# Mutating a minibinder against a Burkholderia DUF3562 protein

A tyrosine stood out on the helical face of the target, a DUF3562 domain-containing protein from Burkholderia. Its ring lay just beyond a short loop, within reach of two helices of an 80-residue minibinder. All structures and binding outcomes described here were computed rather than measured.

Target sequence: MAAQINVEEIVESIASETRMPKETVSELYEKTLAEYRDGARILDYVALLAAKRVRDDLRQQQKRH

Starting binder: ESEFLKKYIKADKIALRVADKLADEFQKESGLSGEEAKEKAKEILEAFLDLQDENDLPIDDEEAAEKILKKLMKKILKAQ

Predicted structure:
Amino acid sequence: MAAQINVEEIVESIASETRMPKETVSELYEKTLAEYRDGARILDYVALLAAKRVRDDLRQQQKRH
Amino acid sequence: ESEFLKKYIKADKIALRVADKLADEFQKESGLSGEEAKEKAKEILEAFLDLQDENDLPIDDEEAAEKILKKLMKKILKAQ
């Protein structure tokens, strides 16, 4: 078991910070993760970047009000 | 489809590729264990992403990204 991406913890953290449903966050995170995973060697960096961009995206949505 | 993600995808893929290269160099230059070097390279990547956010400008030129990431690496090593 070599996969080091803790998707559940990351998704829960983002959902709590952004006050978004976990299902919405999970879907966006998995899609974003898949985009960056192609060609990347260090999954920790992929997980970090995907989490940051999902947070940024959701915060951008909240700024509109 | 996220407008924000579309804006940054190219730049983020470049940052990931450069960060992979720097993790190897970082371990050799710093004398840190593989785990410590990986953690420090993660700090460098986070700082780079913050810089893009502060300037609201994705850095989608590999040479520019590499230069900035190496500058951040040097700063983080001195802070130790």

That tyrosine was the target's Tyr45. Nearby, the target offered a hydrophobic stretch of Val46, Leu48 and Leu49, bordered by Tyr36 and charged residues such as Glu35, Arg41, Lys52 and Arg53. Each trial mutated the template, meaning the best binder so far, and was compared with it.

## Trial 1: p.Asp12Trp

Binder Asp12, in helix 1, hydrogen-bonded to target Tyr36, touched Leu49 and formed a salt bridge with Arg53. After p.Asp12Trp, the binder showed a large loss in predicted affinity, and the mutation was discarded. The variant could not be placed reliably on the target. Tryptophan probably lacked both the compactness and the negative charge that suited this spot.

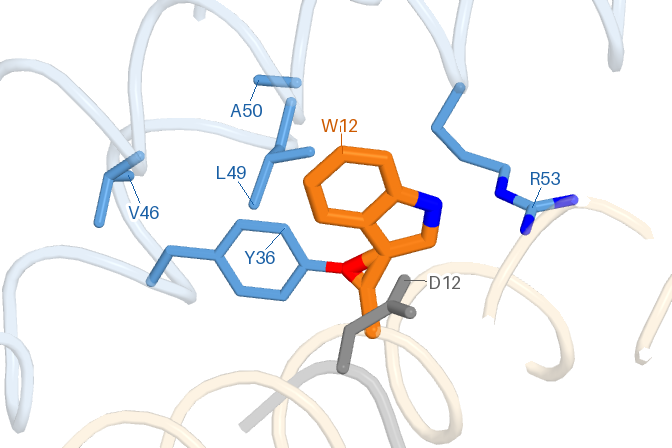
The p.Asp12Trp mutation near target Tyr36, Leu49 and Arg53, with the old side chain gray, the new one orange and target residues blue. In every panel, a dashed line is a polar contact in that particular model; the text counts only contacts that most of the models share.

## Trial 2: p.Tyr8Trp

Binder Tyr8, in helix 1, rested against target Arg53. Under p.Tyr8Trp, predicted affinity held about steady, so tyrosine stayed. Tryptophan also met Arg53, suggesting that either ring could partner the arginine. Elsewhere, contacts gained with target Leu28, Thr32 and Tyr36 may have offset those lost around Tyr45.

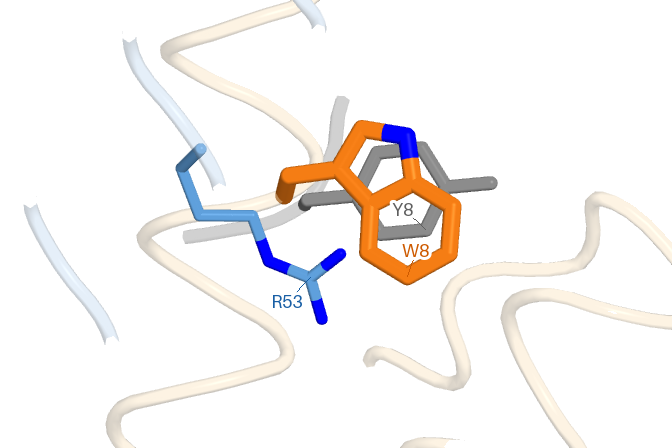
The p.Tyr8Trp mutation beside target Arg53.

## Trial 3: p.Glu1Met

Binder Glu1, in the N-terminal loop, had no lasting target contact. For the p.Glu1Met variant, predicted affinity stayed roughly level, and the template was unchanged. Methionine reached target Glu35, and binder Leu5 met target Leu28. A contact made from a flexible chain end was probably worth little.

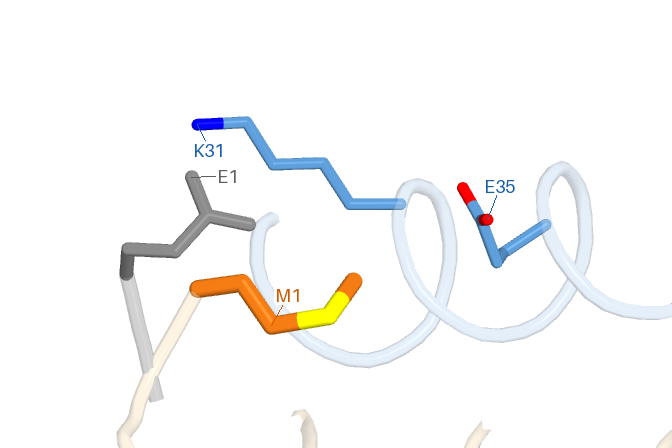
The p.Glu1Met mutation near target Lys31 and Glu35.

## Trial 4: p.Ile9Gln

Binder Ile9, in helix 1, lay against target Glu35. Once p.Ile9Gln was made, the modelled interaction was strengthened, and this variant became the template. Glutamine kept the Glu35 contact, and its polar amide was plausibly a better neighbor for a carboxylate than a hydrocarbon had been. Binder Leu5 again reached target Leu28, but that had happened in both preceding trials without a gain.

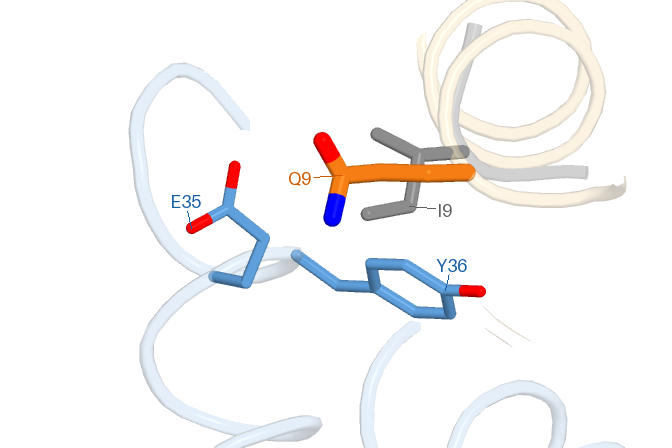
The p.Ile9Gln mutation near target Glu35 and Tyr36.

## Trial 5: p.Gln9Val+p.Glu46Leu

Binder Gln9 touched target Glu35, while binder Glu46, in helix 2, touched target Leu48. When p.Gln9Val+p.Glu46Leu was introduced, the predicted verdict for binding was impairment, and both mutations were dropped. Valine met target Glu35 and Tyr36, but leucine left Leu48 and only grazed Lys52. Polar links to target Arg41 disappeared, although salt bridges formed with Asp44 and Lys52. Returning a hydrophobic residue to position 9 may have hurt, but the two mutations could not be separated.

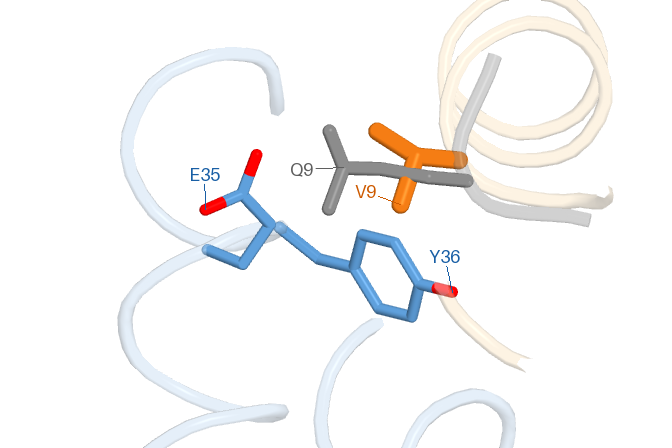
The p.Gln9Val mutation near target Glu35 and Tyr36.

## Trial 6: p.Ala41Val

Binder Ala41, in helix 2, presented its methyl group to target Tyr45. After p.Ala41Val, the binder showed a gain in predicted affinity, and valine joined the template. It touched the same tyrosine, probably covering the ring more fully with its extra carbons. The gain came even though binder Glu39 now sat near the like-charged target Asp44.

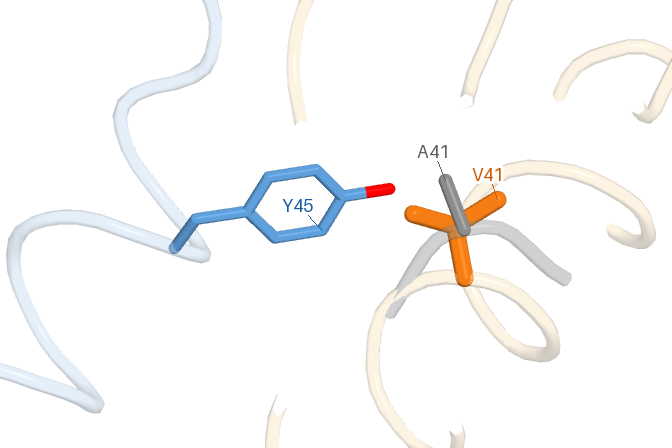
The p.Ala41Val mutation beside target Tyr45.

## Trial 7: p.Tyr8Arg+p.Asp24Glu+p.Lys70Glu

Binder Tyr8 leaned on target Arg53, and binder Asp24, in helix 1, formed a salt bridge with target Arg41. Binder Lys70, in helix 3, had no regular partner on the target. Under p.Tyr8Arg+p.Asp24Glu+p.Lys70Glu, predicted affinity went down, and none was kept.

The new arginine paired with target Asp57 but put its positive charge beside Arg53. Neither glutamate held a target contact, so the Arg41 bridge was gone, and binder Phe4 separated from target Asp56, Asp57 and Gln60. Repulsion and the lost bridge were both plausible causes, though neither was isolated.

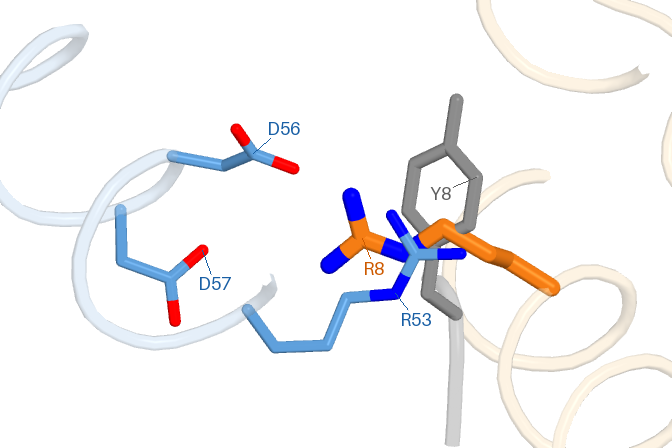
The p.Tyr8Arg mutation near target Arg53, Asp56 and Asp57.

## Trial 8: p.Asp20Glu

Binder Asp20, in helix 1, touched target Arg41 and hydrogen-bonded to the loop backbone at Arg41 and Ile42. For the p.Asp20Glu variant, predicted affinity stayed about level, so the template kept aspartate. Glutamate preserved those bonds and also lay against target Ala40 and Ile42. Either acid apparently satisfied the loop, and the extra reach brought no clear benefit here.

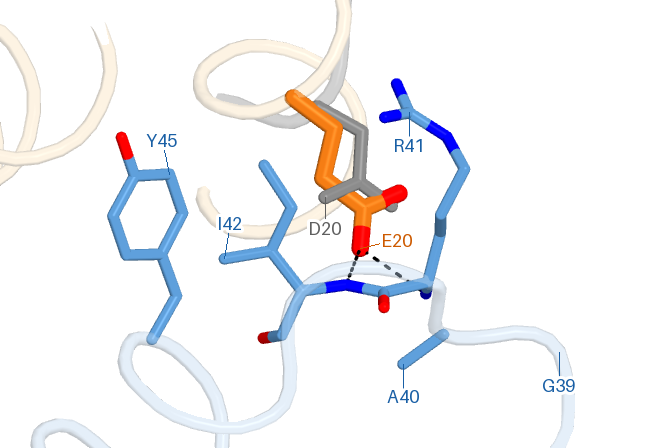
The p.Asp20Glu mutation near target Ala40, Arg41 and Ile42.

## Trial 9: p.Leu16Ile

Binder Leu16, in helix 1, nestled among target Tyr36, Tyr45, Val46 and Leu49. Once p.Leu16Ile was made, the computed interaction was strengthened, giving a new template. Isoleucine kept these partners except Tyr45, while binder Lys13 reached target Tyr36 and binder Leu45 reached target Leu49. Since the two side chains are isomers, shape was the likely reason: branching nearer the backbone may have let the surrounding residues settle better.

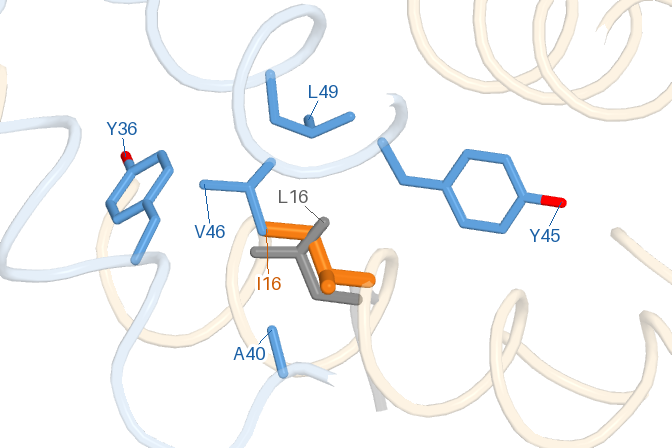
The p.Leu16Ile mutation among target Tyr36, Tyr45, Val46 and Leu49.

## Trial 10: p.Lys38His

Binder Lys38, in helix 2, ran alongside target Ile42, Asp44 and Tyr45, forming a salt bridge with Asp44. When p.Lys38His was introduced, the predicted verdict was impairment, and lysine was retained. Histidine hydrogen-bonded to target Asp44 and Tyr45 but gave up the bridge and the Ile42 contact. A shorter, mostly neutral side chain probably could not replace lysine's reach and charge, even with binder Lys42 now pairing with Asp44.

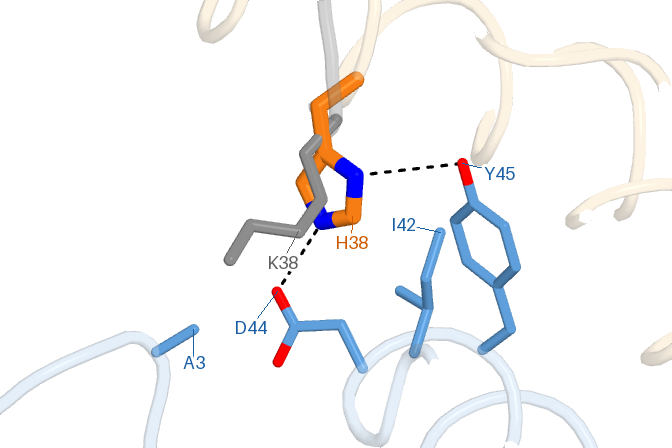
The p.Lys38His mutation near target Ile42, Asp44 and Tyr45.

## Trial 11: p.Asp12Glu+p.Asp24Asn

Binder Asp12 touched target Leu49 and linked Tyr36 with Arg53, while binder Asp24 paired with target Arg41. After p.Asp12Glu+p.Asp24Asn, the binder showed a large loss in predicted affinity, and the pair was rejected. No dependable binding arrangement emerged. Together with trial 1, this suggested that position 12 had no room for a longer side chain, even an acidic one. However, asparagine also removed the charge facing Arg41, so the cause remained uncertain.

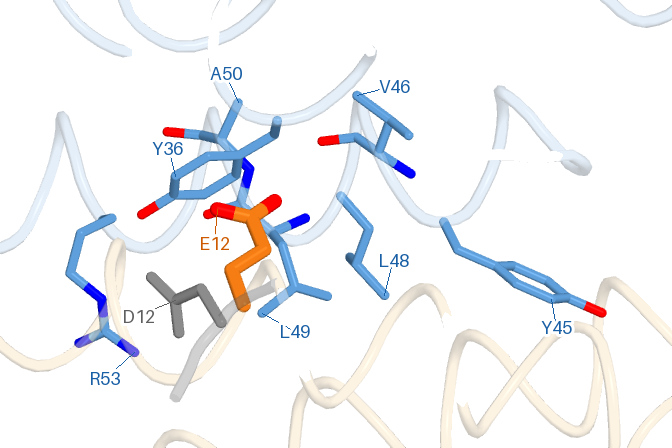
The p.Asp12Glu mutation near target Tyr36, Leu49 and Arg53, with the variant laid onto the earlier design's pose.

## Trial 12: p.Asp20Glu+p.Glu54Lys

Binder Asp20 still held the target loop at Arg41 and Ile42, and binder Glu54, in helix 2, had no persistent target contact. Under p.Asp20Glu+p.Glu54Lys, predicted affinity went up, and both mutations entered the template.

Glutamate kept the backbone hydrogen bonds, touched target Ala40, Ile42 and Tyr45, and added a salt bridge with Arg41. Binder Ile16 also met Tyr45, while Lys54 engaged nothing on the target. Because p.Asp20Glu alone had been neutral on an earlier template, the gain could have reflected the new Ile16 background, the charge reversal at position 54, or a combination.

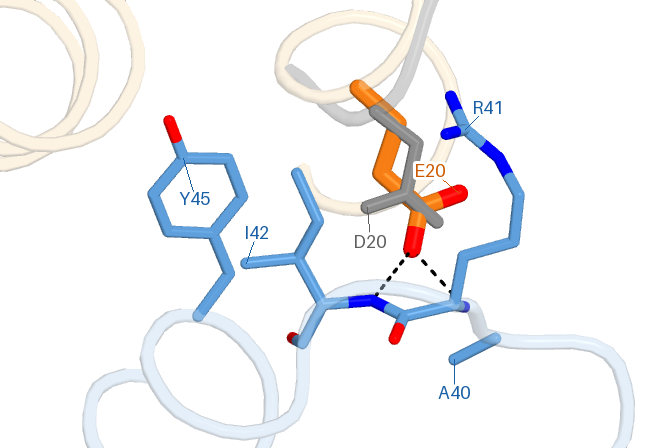
The p.Asp20Glu mutation near target Ala40, Arg41, Ile42 and Tyr45.

## Trial 13: p.Ala23Thr

Binder Ala23, in helix 1, only brushed target Ile42 and Tyr45. For the p.Ala23Thr variant, predicted affinity stayed roughly level, and alanine remained. Threonine pressed against Ile42 and hydrogen-bonded to Tyr45, but binder Lys38 lost its own hydrogen bond to that tyrosine. With other contacts shifting both ways, the mutation seemed to trade one interaction for another.

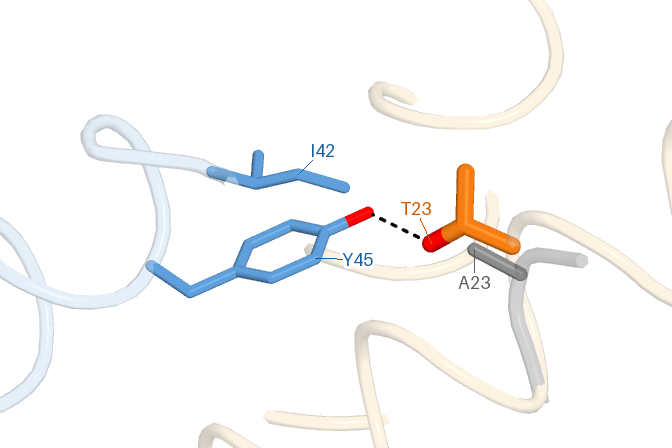
The p.Ala23Thr mutation beside target Ile42 and Tyr45.

## Trial 14: p.Lys78Ala

Binder Lys78, in helix 3, made no sustained contact with the target. Once p.Lys78Ala was made, the modelled interaction was essentially preserved, and the template stood. Alanine made no contact either, presumably because this position lay away from the interface.

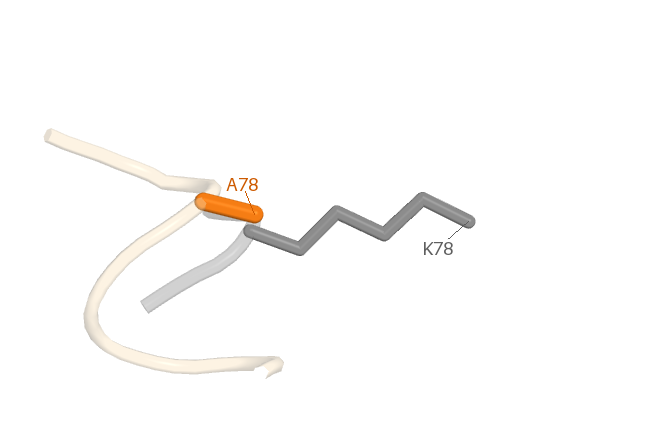
The p.Lys78Ala mutation, with no target residue close enough to be drawn.

## Trial 15: p.Glu1Ser+p.Ala11Ser+p.Lys74Glu

Binder Glu1 now formed a salt bridge with target Lys31, whereas binder Ala11 in helix 1 and Lys74 in helix 3 had no steady target partners. When p.Glu1Ser+p.Ala11Ser+p.Lys74Glu was introduced, the predicted verdict was improvement, and all three were carried forward. None of the new residues held a target contact, although binder Lys13 gained a hydrogen bond to the backbone of target Glu35. The contacts did not clearly explain the gain, and no single mutation could be credited.

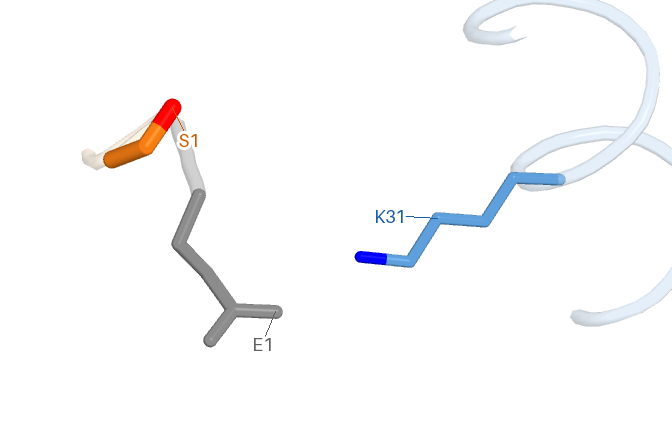
The p.Glu1Ser mutation near target Lys31.

## Trial 16: p.Phe4Glu

Binder Phe4, in helix 1, lay across target Asp56, Asp57 and Gln60. After p.Phe4Glu, the binder showed approximate parity with the template in predicted affinity, so phenylalanine stayed. Glutamate still touched both aspartates, lost Gln60 and brought like charge close to Asp56. Such tolerance suggested that this edge of the interface contributed little.

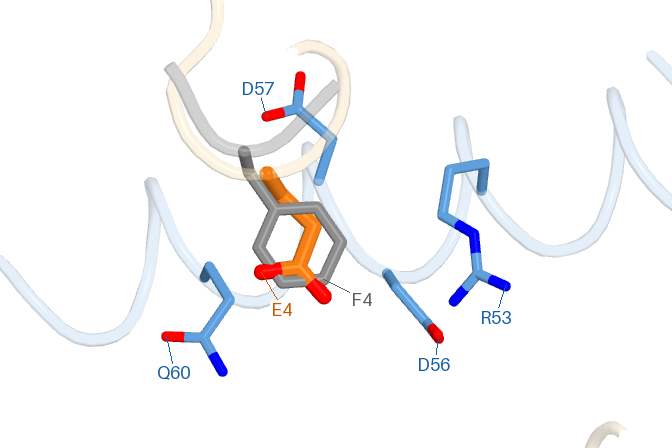
The p.Phe4Glu mutation near target Asp56, Asp57 and Gln60.

## The resulting binder

The best design came from trial 15 and carried p.Glu1Ser+p.Ile9Gln+p.Ala11Ser+p.Leu16Ile+p.Asp20Glu+p.Ala41Val+p.Glu54Lys+p.Lys74Glu. It was predicted to bind far better than the starting binder, through a confidently modelled interface in which binder Gln9 hydrogen-bonded to target Glu35.

Final binder: SSEFLKKYQKSDKIAIRVAEKLADEFQKESGLSGEEAKEKVKEILEAFLDLQDKNDLPIDDEEAAEKILKKLMEKILKAQ

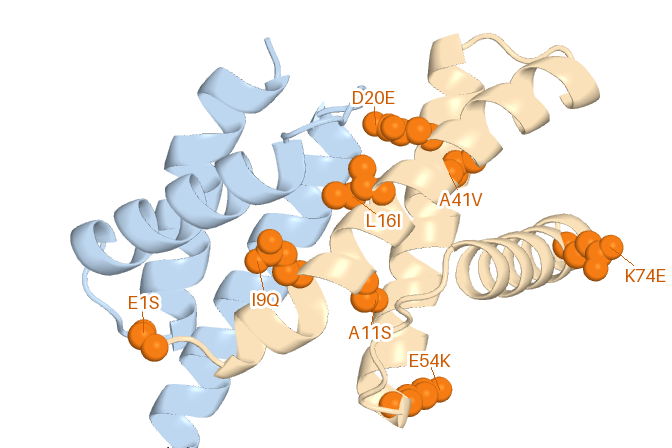
The whole final complex, with the target pale blue, the binder pale orange and side chains that differ from the start as orange spheres.

## What this target wanted

The predictions favored a hydrophobic center built from binder helices 1 and 2. Isoleucine suited binder position 16, among target Tyr36, Val46 and Leu49, and valine suited position 41, against target Tyr45. Binder Leu45 and Leu49 completed this surface, though neither was varied.

Around that center, the predictions favored a short acid at binder position 12, between target Tyr36 and Arg53, a polar amide at 9 facing target Glu35, and lysine at 38 reaching target Asp44. The target's Arg41 loop accepted either acid at binder position 20, and every template kept aspartate at 24. Either tyrosine or tryptophan served at binder position 8, while positions 1, 4, 23 and 78 tolerated the substitutions tried.

The predictions argued against bulk at binder position 12 and histidine at 38. More tentatively, since the evidence came from combined mutations, they disfavored lengthening the acid at 12, replacing Asp24, pairing hydrophobic substitutions at 9 and 46, and placing a positive charge at 8 beside target Arg53.